# Recognizing a Strand and Its Polar Rim: A Minibinder Against a DUF4843 Domain

The target was a DUF4843 domain-containing protein from a Saprospiraceae bacterium. The chosen site poses a mixed chemical problem. A strand offers backbone groups for pairing and exposes aromatic and aliphatic side chains, while the loops beside it are polar and partly charged. A binder must satisfy both without burying a charge or polar group that has no partner.

Structures and outcomes alike were computed, by modelling; nothing here was measured in an assay, and whether any design really binds is unknown.

Target sequence: MHRLGVFLIFSWLGAMTISCTKQEVTPYQMEQSLNFTISAGLSPSLSHVFFWNLESPLDSYLKTHGLSLDQVTAVKPADIYIEPVLNSSFSYALINSAKVTVAPREDLNLFIPIAEEYPLPNIGSGVLHLTGGIADVKSILKTIENHTELVLRFRDIPRSTSNHRLVVRYNVFVK

Starting minibinder, 65 residues: MDLNKKVKVLIYDAIKTEDGYQSSNDPKEVEMTIAEVREARKEQQEALEKGELKFVILFNEEEEE

Predicted structure:
Amino acid sequence: MHRLGVFLIFSWLGAMTISCTKQEVTPYQMEQSLNFTISAGLSPSLSHVFFWNLESPLDSYLKTHGLSLDQVTAVKPADIYIEPVLNSSFSYALINSAKVTVAPREDLNLFIPIAEEYPLPNIGSGVLHLTGGIADVKSILKTIENHTELVLRFRDIPRSTSNHRLVVRYNVFVK
Amino acid sequence: MDLNKKVKVLIYDAIKTEDGYQSSNDPKEVEMTIAEVREARKEQQEALEKGELKFVILFNEEEEE
Repeated sequence: MHRLGVFLIFSWLGAMTISCTKQEVTPYQMEQSLNFTISAGLSPSLSHVFFWNLESPLDSYLKTHGLSLDQVTAVKPADIYIEPVLNSSFSYALINSAKVTVAPREDLNLFIPIAEEYPLPNIGSGVLHLTGGIADVKSILKTIENHTELVLRFRDIPRSTSNHRLVVRYNVFVK
Repeated sequence: MDLNKKVKVLIYDAIKTEDGYQSSNDPKEVEMTIAEVREARKEQQEALEKGELKFVILFNEEEEE
């Protein structure tokens, strides 16, 4: 009789603690798009860096959806990909590795990796998807501007110049 | 973190583009302490704010030292 009562109490307490976790992802992902050019002749023995200092998307996102910064509990990478812009003859099988980091504009040493993949599959595709990290980047994106870096390495020399877009999508979590 | 630890870095000339910046195709490999790298990154940040960026520093992928 006493052992059954203790078991029931533990079961109820366990259920209550699980159900008390309150964090929801908003229905709309936050997006930042970043244009760059892969020039013909880039050496495959080097890492190539592309970087931007641009307005962080979080303030505009919050205004659009009637949210305040105090409601945001986390901002995490969701979908990160590279896609062609005009005249898309480039094969993404050419890219051997990719890394994306973000940092606050005022201190580049506070960077956080948000995607990194090496080696990438040697499979031609119209879009290069990157495996997103699990890091919370709210502390960076709440600043007015962020510093975003894309680092690429190639398997072979690009034969033509082509234009691309890095698309970074984030999940915004609220209480 | 050991700020006196030496690491290999690549120093590129920075090329301004329509939408951002990119590294040149001819870097120099340099050995620096982590403290020196952090200071160089602060100099990059300050130069970016002034529109005067001339070079970019990238960690070599091998940070095992």

In the starting model, strand 2 of the binder ran along the target's strand, with Tyr21 and Ser23 making backbone hydrogen bonds to target Phe51 and Val49. Helix 1 lay over the loop around target Leu108 and Asn109, and the binder's C-terminal loop added aliphatic contacts. Each design below was built from the working design, the best so far, and replaced it only if it ranked better.

## 1. Q22T and R38K

Two mutations were made together. Gln22, in strand 2, packed against target Phe50. Arg38, in helix 1, packed against target Asn109 and hydrogen-bonded to it through its own backbone.

This design ranked far worse, and the working design was kept. The model no longer placed the binder with confidence, so no new contacts can be read. Both replacements are shorter than the originals, and lost reach may have contributed, but the pair cannot be separated.

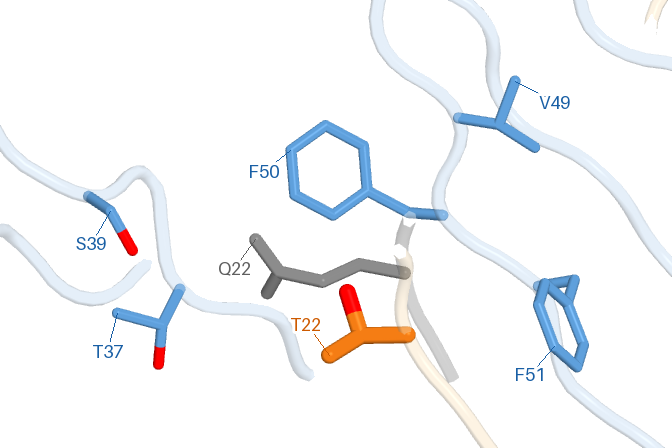
Q22T beside target Thr37, Ser39, Val49, Phe50 and Phe51, with the old side chain gray, the new one orange and the target's residues blue. Throughout, dashed lines are the polar contacts of just the one model drawn; the discussion ignores those that don't recur across predictions.

## 2. R38S and R41W

Arg38 was changed again, this time with its helix neighbor Arg41. Arg41's side chain hydrogen-bonded to the backbone of target Leu108, packed against Asn109 and formed a salt bridge with Glu149.

The modelled interface deteriorated severely, and the mutations were not carried forward. No reliable placement remained from which to read contacts. Tryptophan is bulky and uncharged, so it could not have kept the salt bridge to Glu149; that loss is a likely factor, though R38S may have added to the damage.

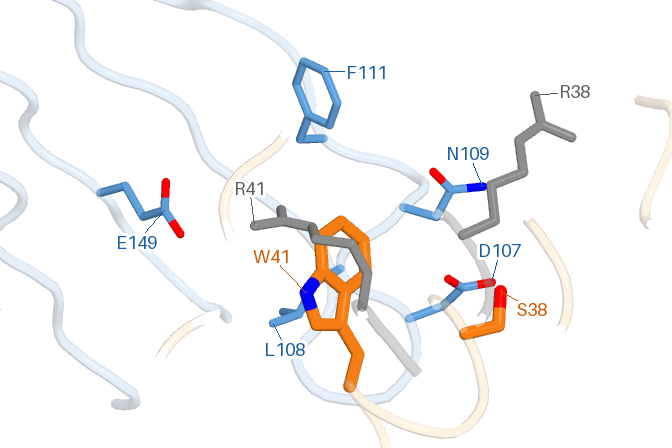
R41W and R38S near target Asp107, Leu108, Asn109, Phe111 and Glu149.

## 3. R41E and K42R

Here Arg41, with the same three contacts, became glutamate. Next to it in helix 1, Lys42 came only marginally near target Asn109 and became arginine.

The design was expected to be a much weaker binder, and the working design stood. Its interface could not be modelled confidently. R41E puts a negative charge where a positive one had faced target Glu149, so repulsion is a reasonable inference, but this design alone does not exclude a contribution from K42R.

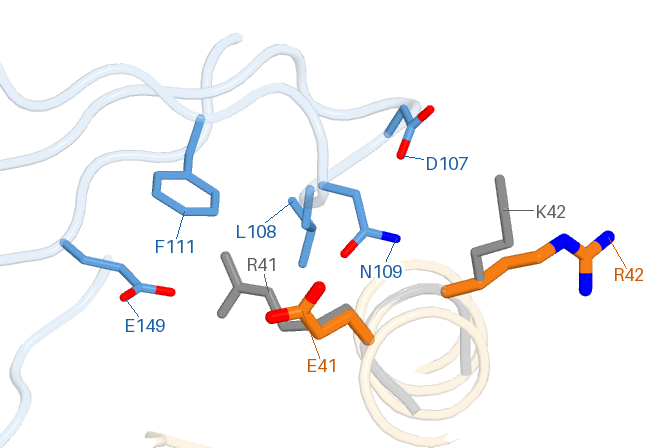
R41E and K42R, laid onto the working design's pose, near target Asp107, Leu108, Asn109, Phe111 and Glu149.

## 4. L48K

Leu48, in helix 1, sat at the edge of contact with several target residues: Phe51, Asn53, Arg105, Leu108 and His147. The mutation exchanged its aliphatic side chain for a longer one with a positive charge.

In silico, this design underperformed the working design by a wide margin and was set aside. The binder's position became uncertain, leaving no contacts to interpret. A charge probably suits the neighborhood of Phe51 and Leu108 less well than leucine does, and nearby Arg105 offers it no opposite charge.

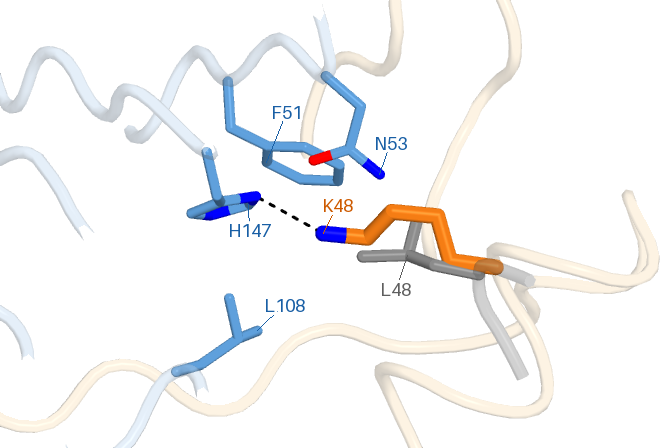
L48K near target Phe51, Asn53, Leu108 and His147.

## 5. D26S

Asp26 lay in the loop after strand 2, between two residues that did touch the target, Asn25 and Pro27. It had no steady target contact itself. The mutation removed its negative charge and left a small polar side chain.

The two designs ranked about level, so the working design was retained. Ser26 made no steady contact either, which fits the flat result: the charge at this position appears to matter little to the predicted interface.

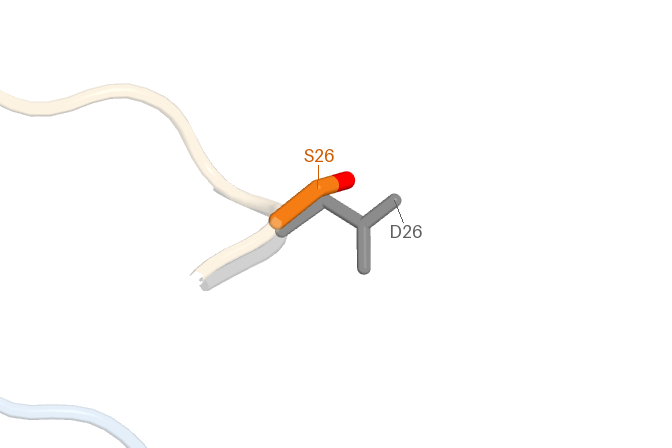
D26S in the binder's loop, where no target residue is close enough to be drawn.

## 6. S23M

Ser23 occupied the middle of the strand pairing. Its backbone hydrogen-bonded with the backbone of target Val49, its side chain made another hydrogen bond to that residue's backbone, and it packed against Val49 as well. Methionine is larger and has no hydroxyl.

The mutation was predicted to impair binding greatly, and serine stayed. The model gave no trustworthy pose for the new interface. The likely cost was the hydroxyl's hydrogen bond, perhaps along with crowding by the longer side chain.

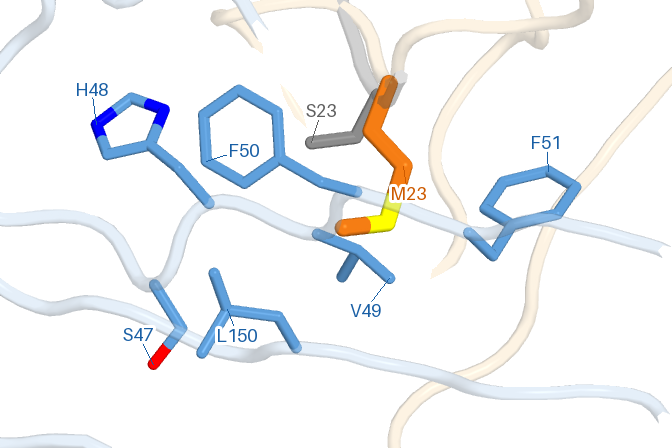
S23M, laid onto the working design's pose, near target Ser47, His48, Val49, Phe50, Phe51 and Leu150.

## 7. K42R

This design tested K42R alone. Lys42 was at the margin of helix 1's contact with target Asn109, and arginine kept its positive charge.

It ranked about the same as the working design, which therefore remained in place. Arg42 was still only marginally near Asn109. Elsewhere, binder Asn25 lost its side-chain hydrogen bonds to the backbones of target Gly41 and Ser43, without a clear change in rank. The result also sharpens the reading of the earlier pair: since K42R was tolerated alone, R41E was probably the main source of that failure.

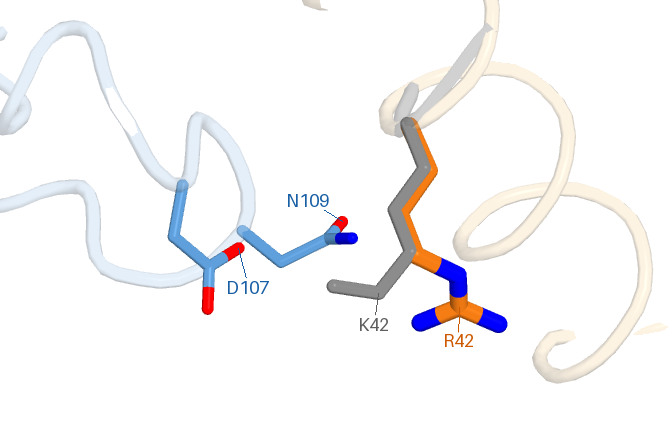
K42R near target Asp107 and Asn109.

## 8. Y12Q

Tyr12, in strand 1, used its side chain to hydrogen-bond to the backbone of target Ser47. Glutamine is also polar, but it lacks the aromatic ring.

The modelled interface was far poorer, and tyrosine was retained. With no confident placement, it is unclear whether Gln12 could reach Ser47. Because glutamine can also form hydrogen bonds, polarity alone was apparently not enough; the size and shape of tyrosine may matter too.

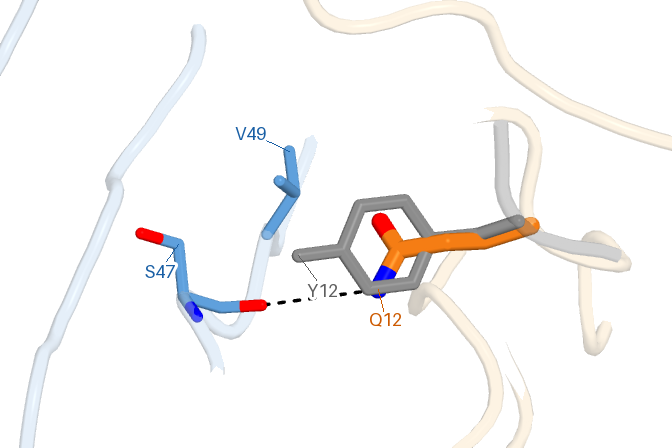
Y12Q near target Ser47 and Val49.

## 9. E61A

Glu61 belonged to the acidic C-terminal tail and had no steady contact with the target. Alanine removed both its charge and most of its side chain.

No meaningful change in rank followed, and the working design was kept. Ala61 remained without steady contact. Binder Asp19 exchanged its packing against target Asn35 for a hydrogen bond to the same residue, a local shift that brought no clear predicted benefit.

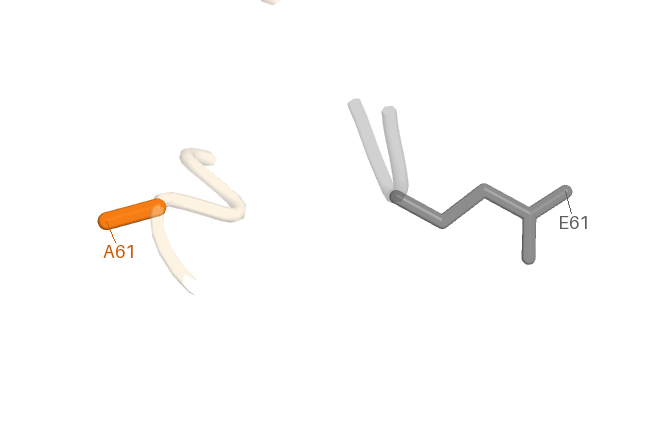
E61A, with the old binder laid onto the new pose and no target residue close enough to be drawn.

## 10. V56A

Val56, in the C-terminal loop, packed against target Phe51. Alanine preserved the nonpolar character but gave up part of the bulk.

This design ranked worse, a plain loss rather than a collapse, and valine was kept. Ala56 still packed against Phe51. The smaller side chain probably covered less of the aromatic ring, so the contact persisted in a weaker form.

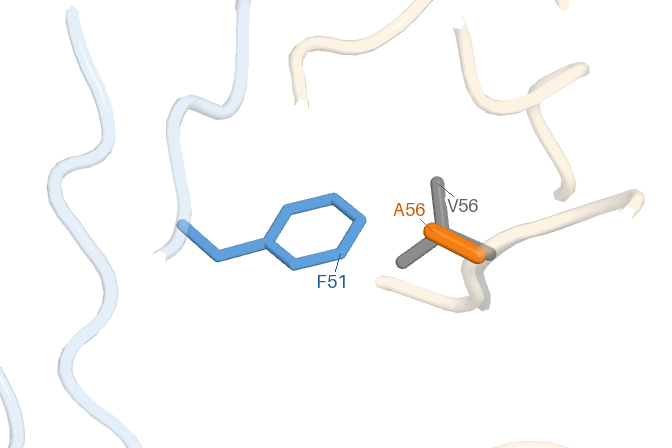
V56A beside target Phe51.

## 11. S23E

Ser23 was tested again, with its backbone pairing and side-chain hydrogen bond to target Val49 both at stake. Glutamate is longer and negatively charged.

The design was predicted to be a far weaker binder, and the mutation was dropped. Once more the model settled on no dependable interface. Like methionine, glutamate is larger than serine and lacks its hydroxyl. The shared result suggests that this position is sensitive to those features, whether the newcomer is apolar or charged.

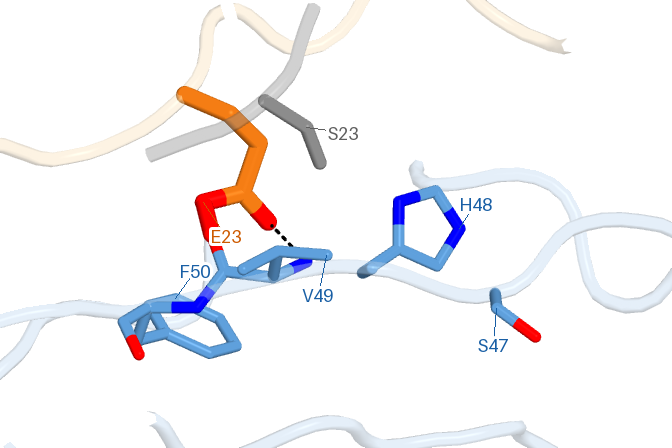
S23E near target Ser47, His48, Val49 and Phe50.

## 12. R41F

Arg41 was now changed by itself. It still held its hydrogen bond to the backbone of target Leu108, its packing against Asn109 and its salt bridge with Glu149. Phenylalanine offered an aromatic ring without charge.

The result was a severe predicted loss, and arginine remained. No contacts could be assigned with confidence. Tryptophan, glutamate and phenylalanine all lack arginine's positive charge, and every design carrying one of them fared far worse. This one shows that losing Arg41 can be enough.

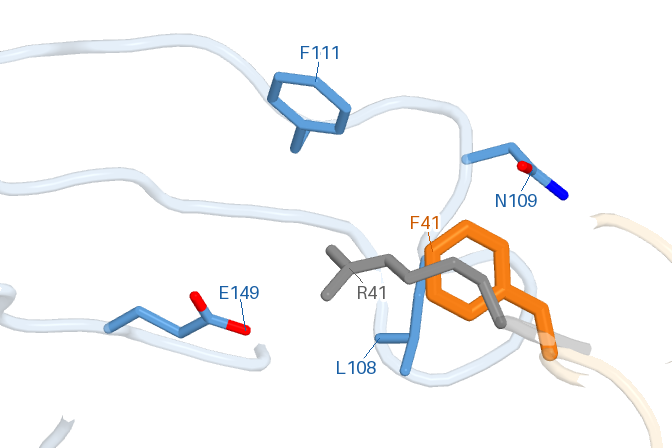
R41F near target Leu108, Asn109, Phe111 and Glu149.

## 13. Q44M

Gln44, in helix 1, only grazed target Leu108. Methionine is similar in length but apolar.

This design outperformed the working design in silico and replaced it, so Q44M was carried forward. Met44 packed against Leu108, where glutamine had made only marginal contact. An apolar side chain meeting an apolar partner is the simplest explanation.

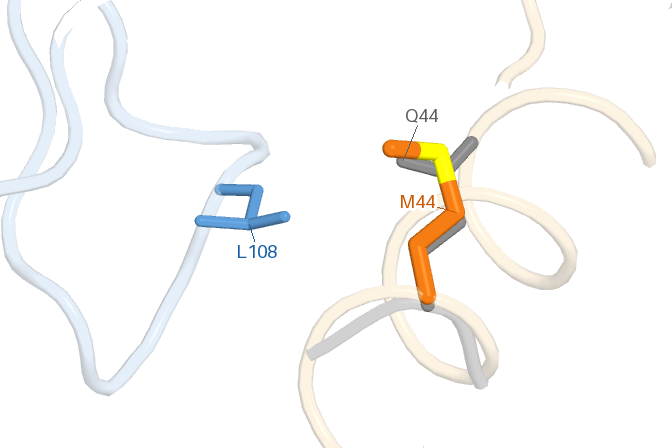
Q44M beside target Leu108.

## 14. L10K and V37I

Two mutations were added to the design carrying Met44. Leu10, in strand 1, and Val37, in helix 1, both lacked steady target contacts. The first became a long, charged residue; the second gained a little aliphatic bulk.

The modelled interface improved, and both mutations entered the working design. Lys10 now packed against target Leu46, plausibly through the aliphatic part of its side chain, while Ile37 still made no steady contact. Elsewhere, binder Leu48 packed against target Phe51, and binder Phe59 against target Phe111. The gain belongs to the pair, since neither mutation was tested alone.

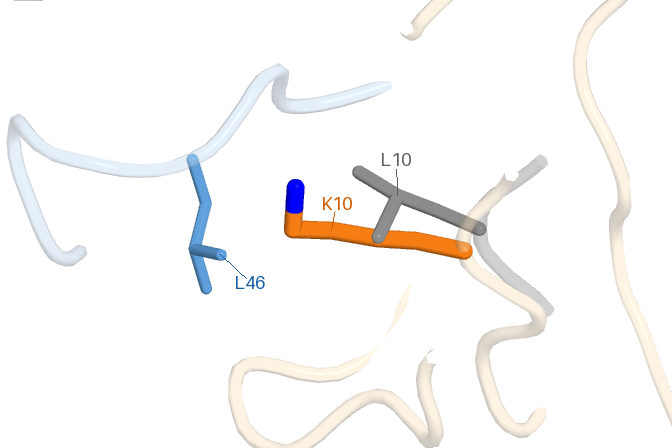
L10K beside target Leu46.

## 15. Y21V

Tyr21, in strand 2, paired with target Phe51 through a backbone hydrogen bond and packed its side chain against the same residue. Valine is still hydrophobic, but smaller and not aromatic.

The mutation was predicted to weaken binding greatly, and Tyr21 was kept. The new model offered no reliable contacts. Loss of the large aromatic surface facing Phe51 is the likely reason.

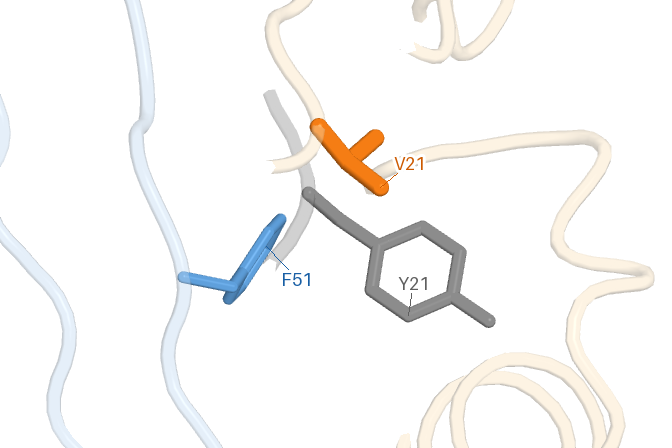
Y21V beside target Phe51.

## 16. S23K and M44R

This design changed Ser23, with its hydrogen bonds to target Val49, and Met44, which packed against target Leu108. Both newcomers were long and positively charged.

It ranked far worse, and neither mutation was adopted. The interface was again not confidently modelled. S23K fits the earlier losses at that position, and M44R replaces an apolar contact with a charge, but their shares cannot be divided.

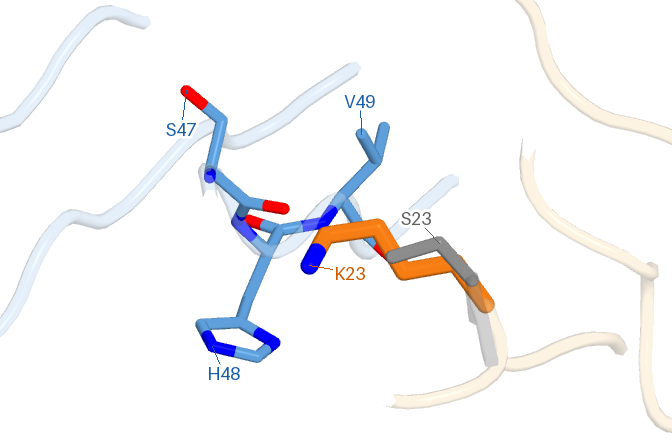
S23K, laid onto the working design's pose, near target Ser47, His48 and Val49.

## 17. E64D

Glu64, near the end of the C-terminal tail, made no steady target contact. Aspartate kept the negative charge on a slightly shorter side chain.

The outcome was essentially even, so the working design did not change. Asp64 also lacked steady contact. Binder Asp19 gained a hydrogen bond to target Asn35, but, as with E61A, this came with no clear shift in rank.

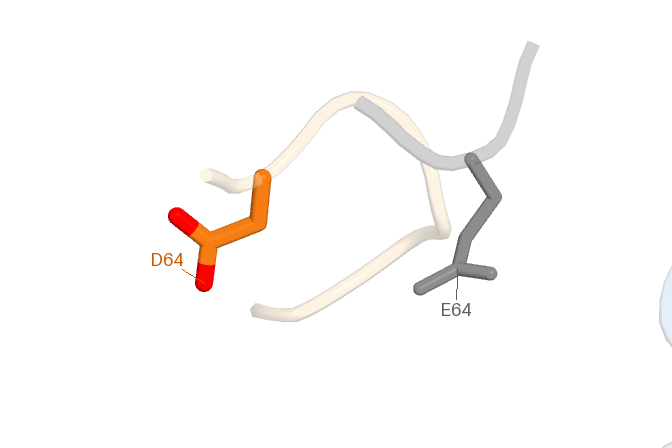
E64D, with the old binder laid onto the new pose and no target residue close enough to be drawn.

## The best design

The overall best was the working design carrying Q44M, L10K and V37I. It ranked far better than the starting design, and its interface was modelled with confidence.

Final sequence: MDLNKKVKVKIYDAIKTEDGYQSSNDPKEVEMTIAEIREARKEMQEALEKGELKFVILFNEEEEE

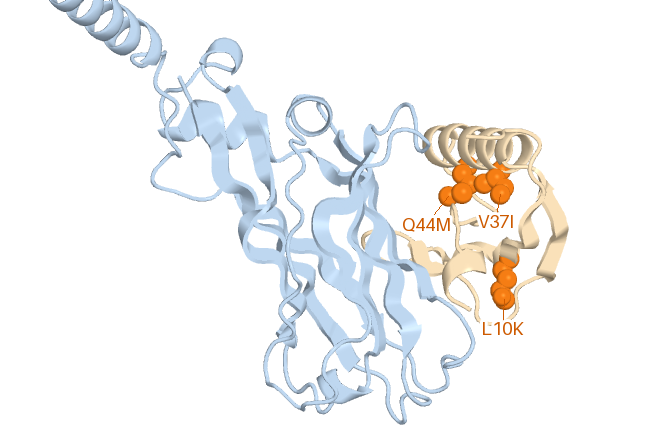
The whole final complex, with the target pale blue, the binder pale orange and the side chains that differ from the start as orange spheres.

## What this target wants from a binder

The predictions favor a binder that pairs with the target's strand and keeps a small, hydroxyl-bearing residue at the center of that pairing. Ser23 filled this role beside target Val49; methionine and glutamate each failed there alone, and lysine failed in a pair. Nearby, the predictions favor large aromatic residues: Tyr21 against Phe51, and Tyr12 at the backbone of Ser47.

On the helix, position 41 calls for a positive charge opposite target Glu149, and arginine also reached the backbone of Leu108. Aromatic or acidic replacements are best avoided. Position 44 favors an apolar side chain against Leu108. Position 48 favors leucine over lysine, and position 56 favors valine's bulk over alanine's against Phe51.

Some lessons remain tentative. Lysine at position 10 may help by packing against Leu46, but it was tested only with V37I. Gln22 and Arg38 were changed only in combinations, so their separate importance is unresolved. The particular changes tried at positions 26, 42, 61 and 64 had little predicted effect, which makes these places less promising for large gains than the strand pairing, the arginine and the apolar contacts around Phe51 and Leu108.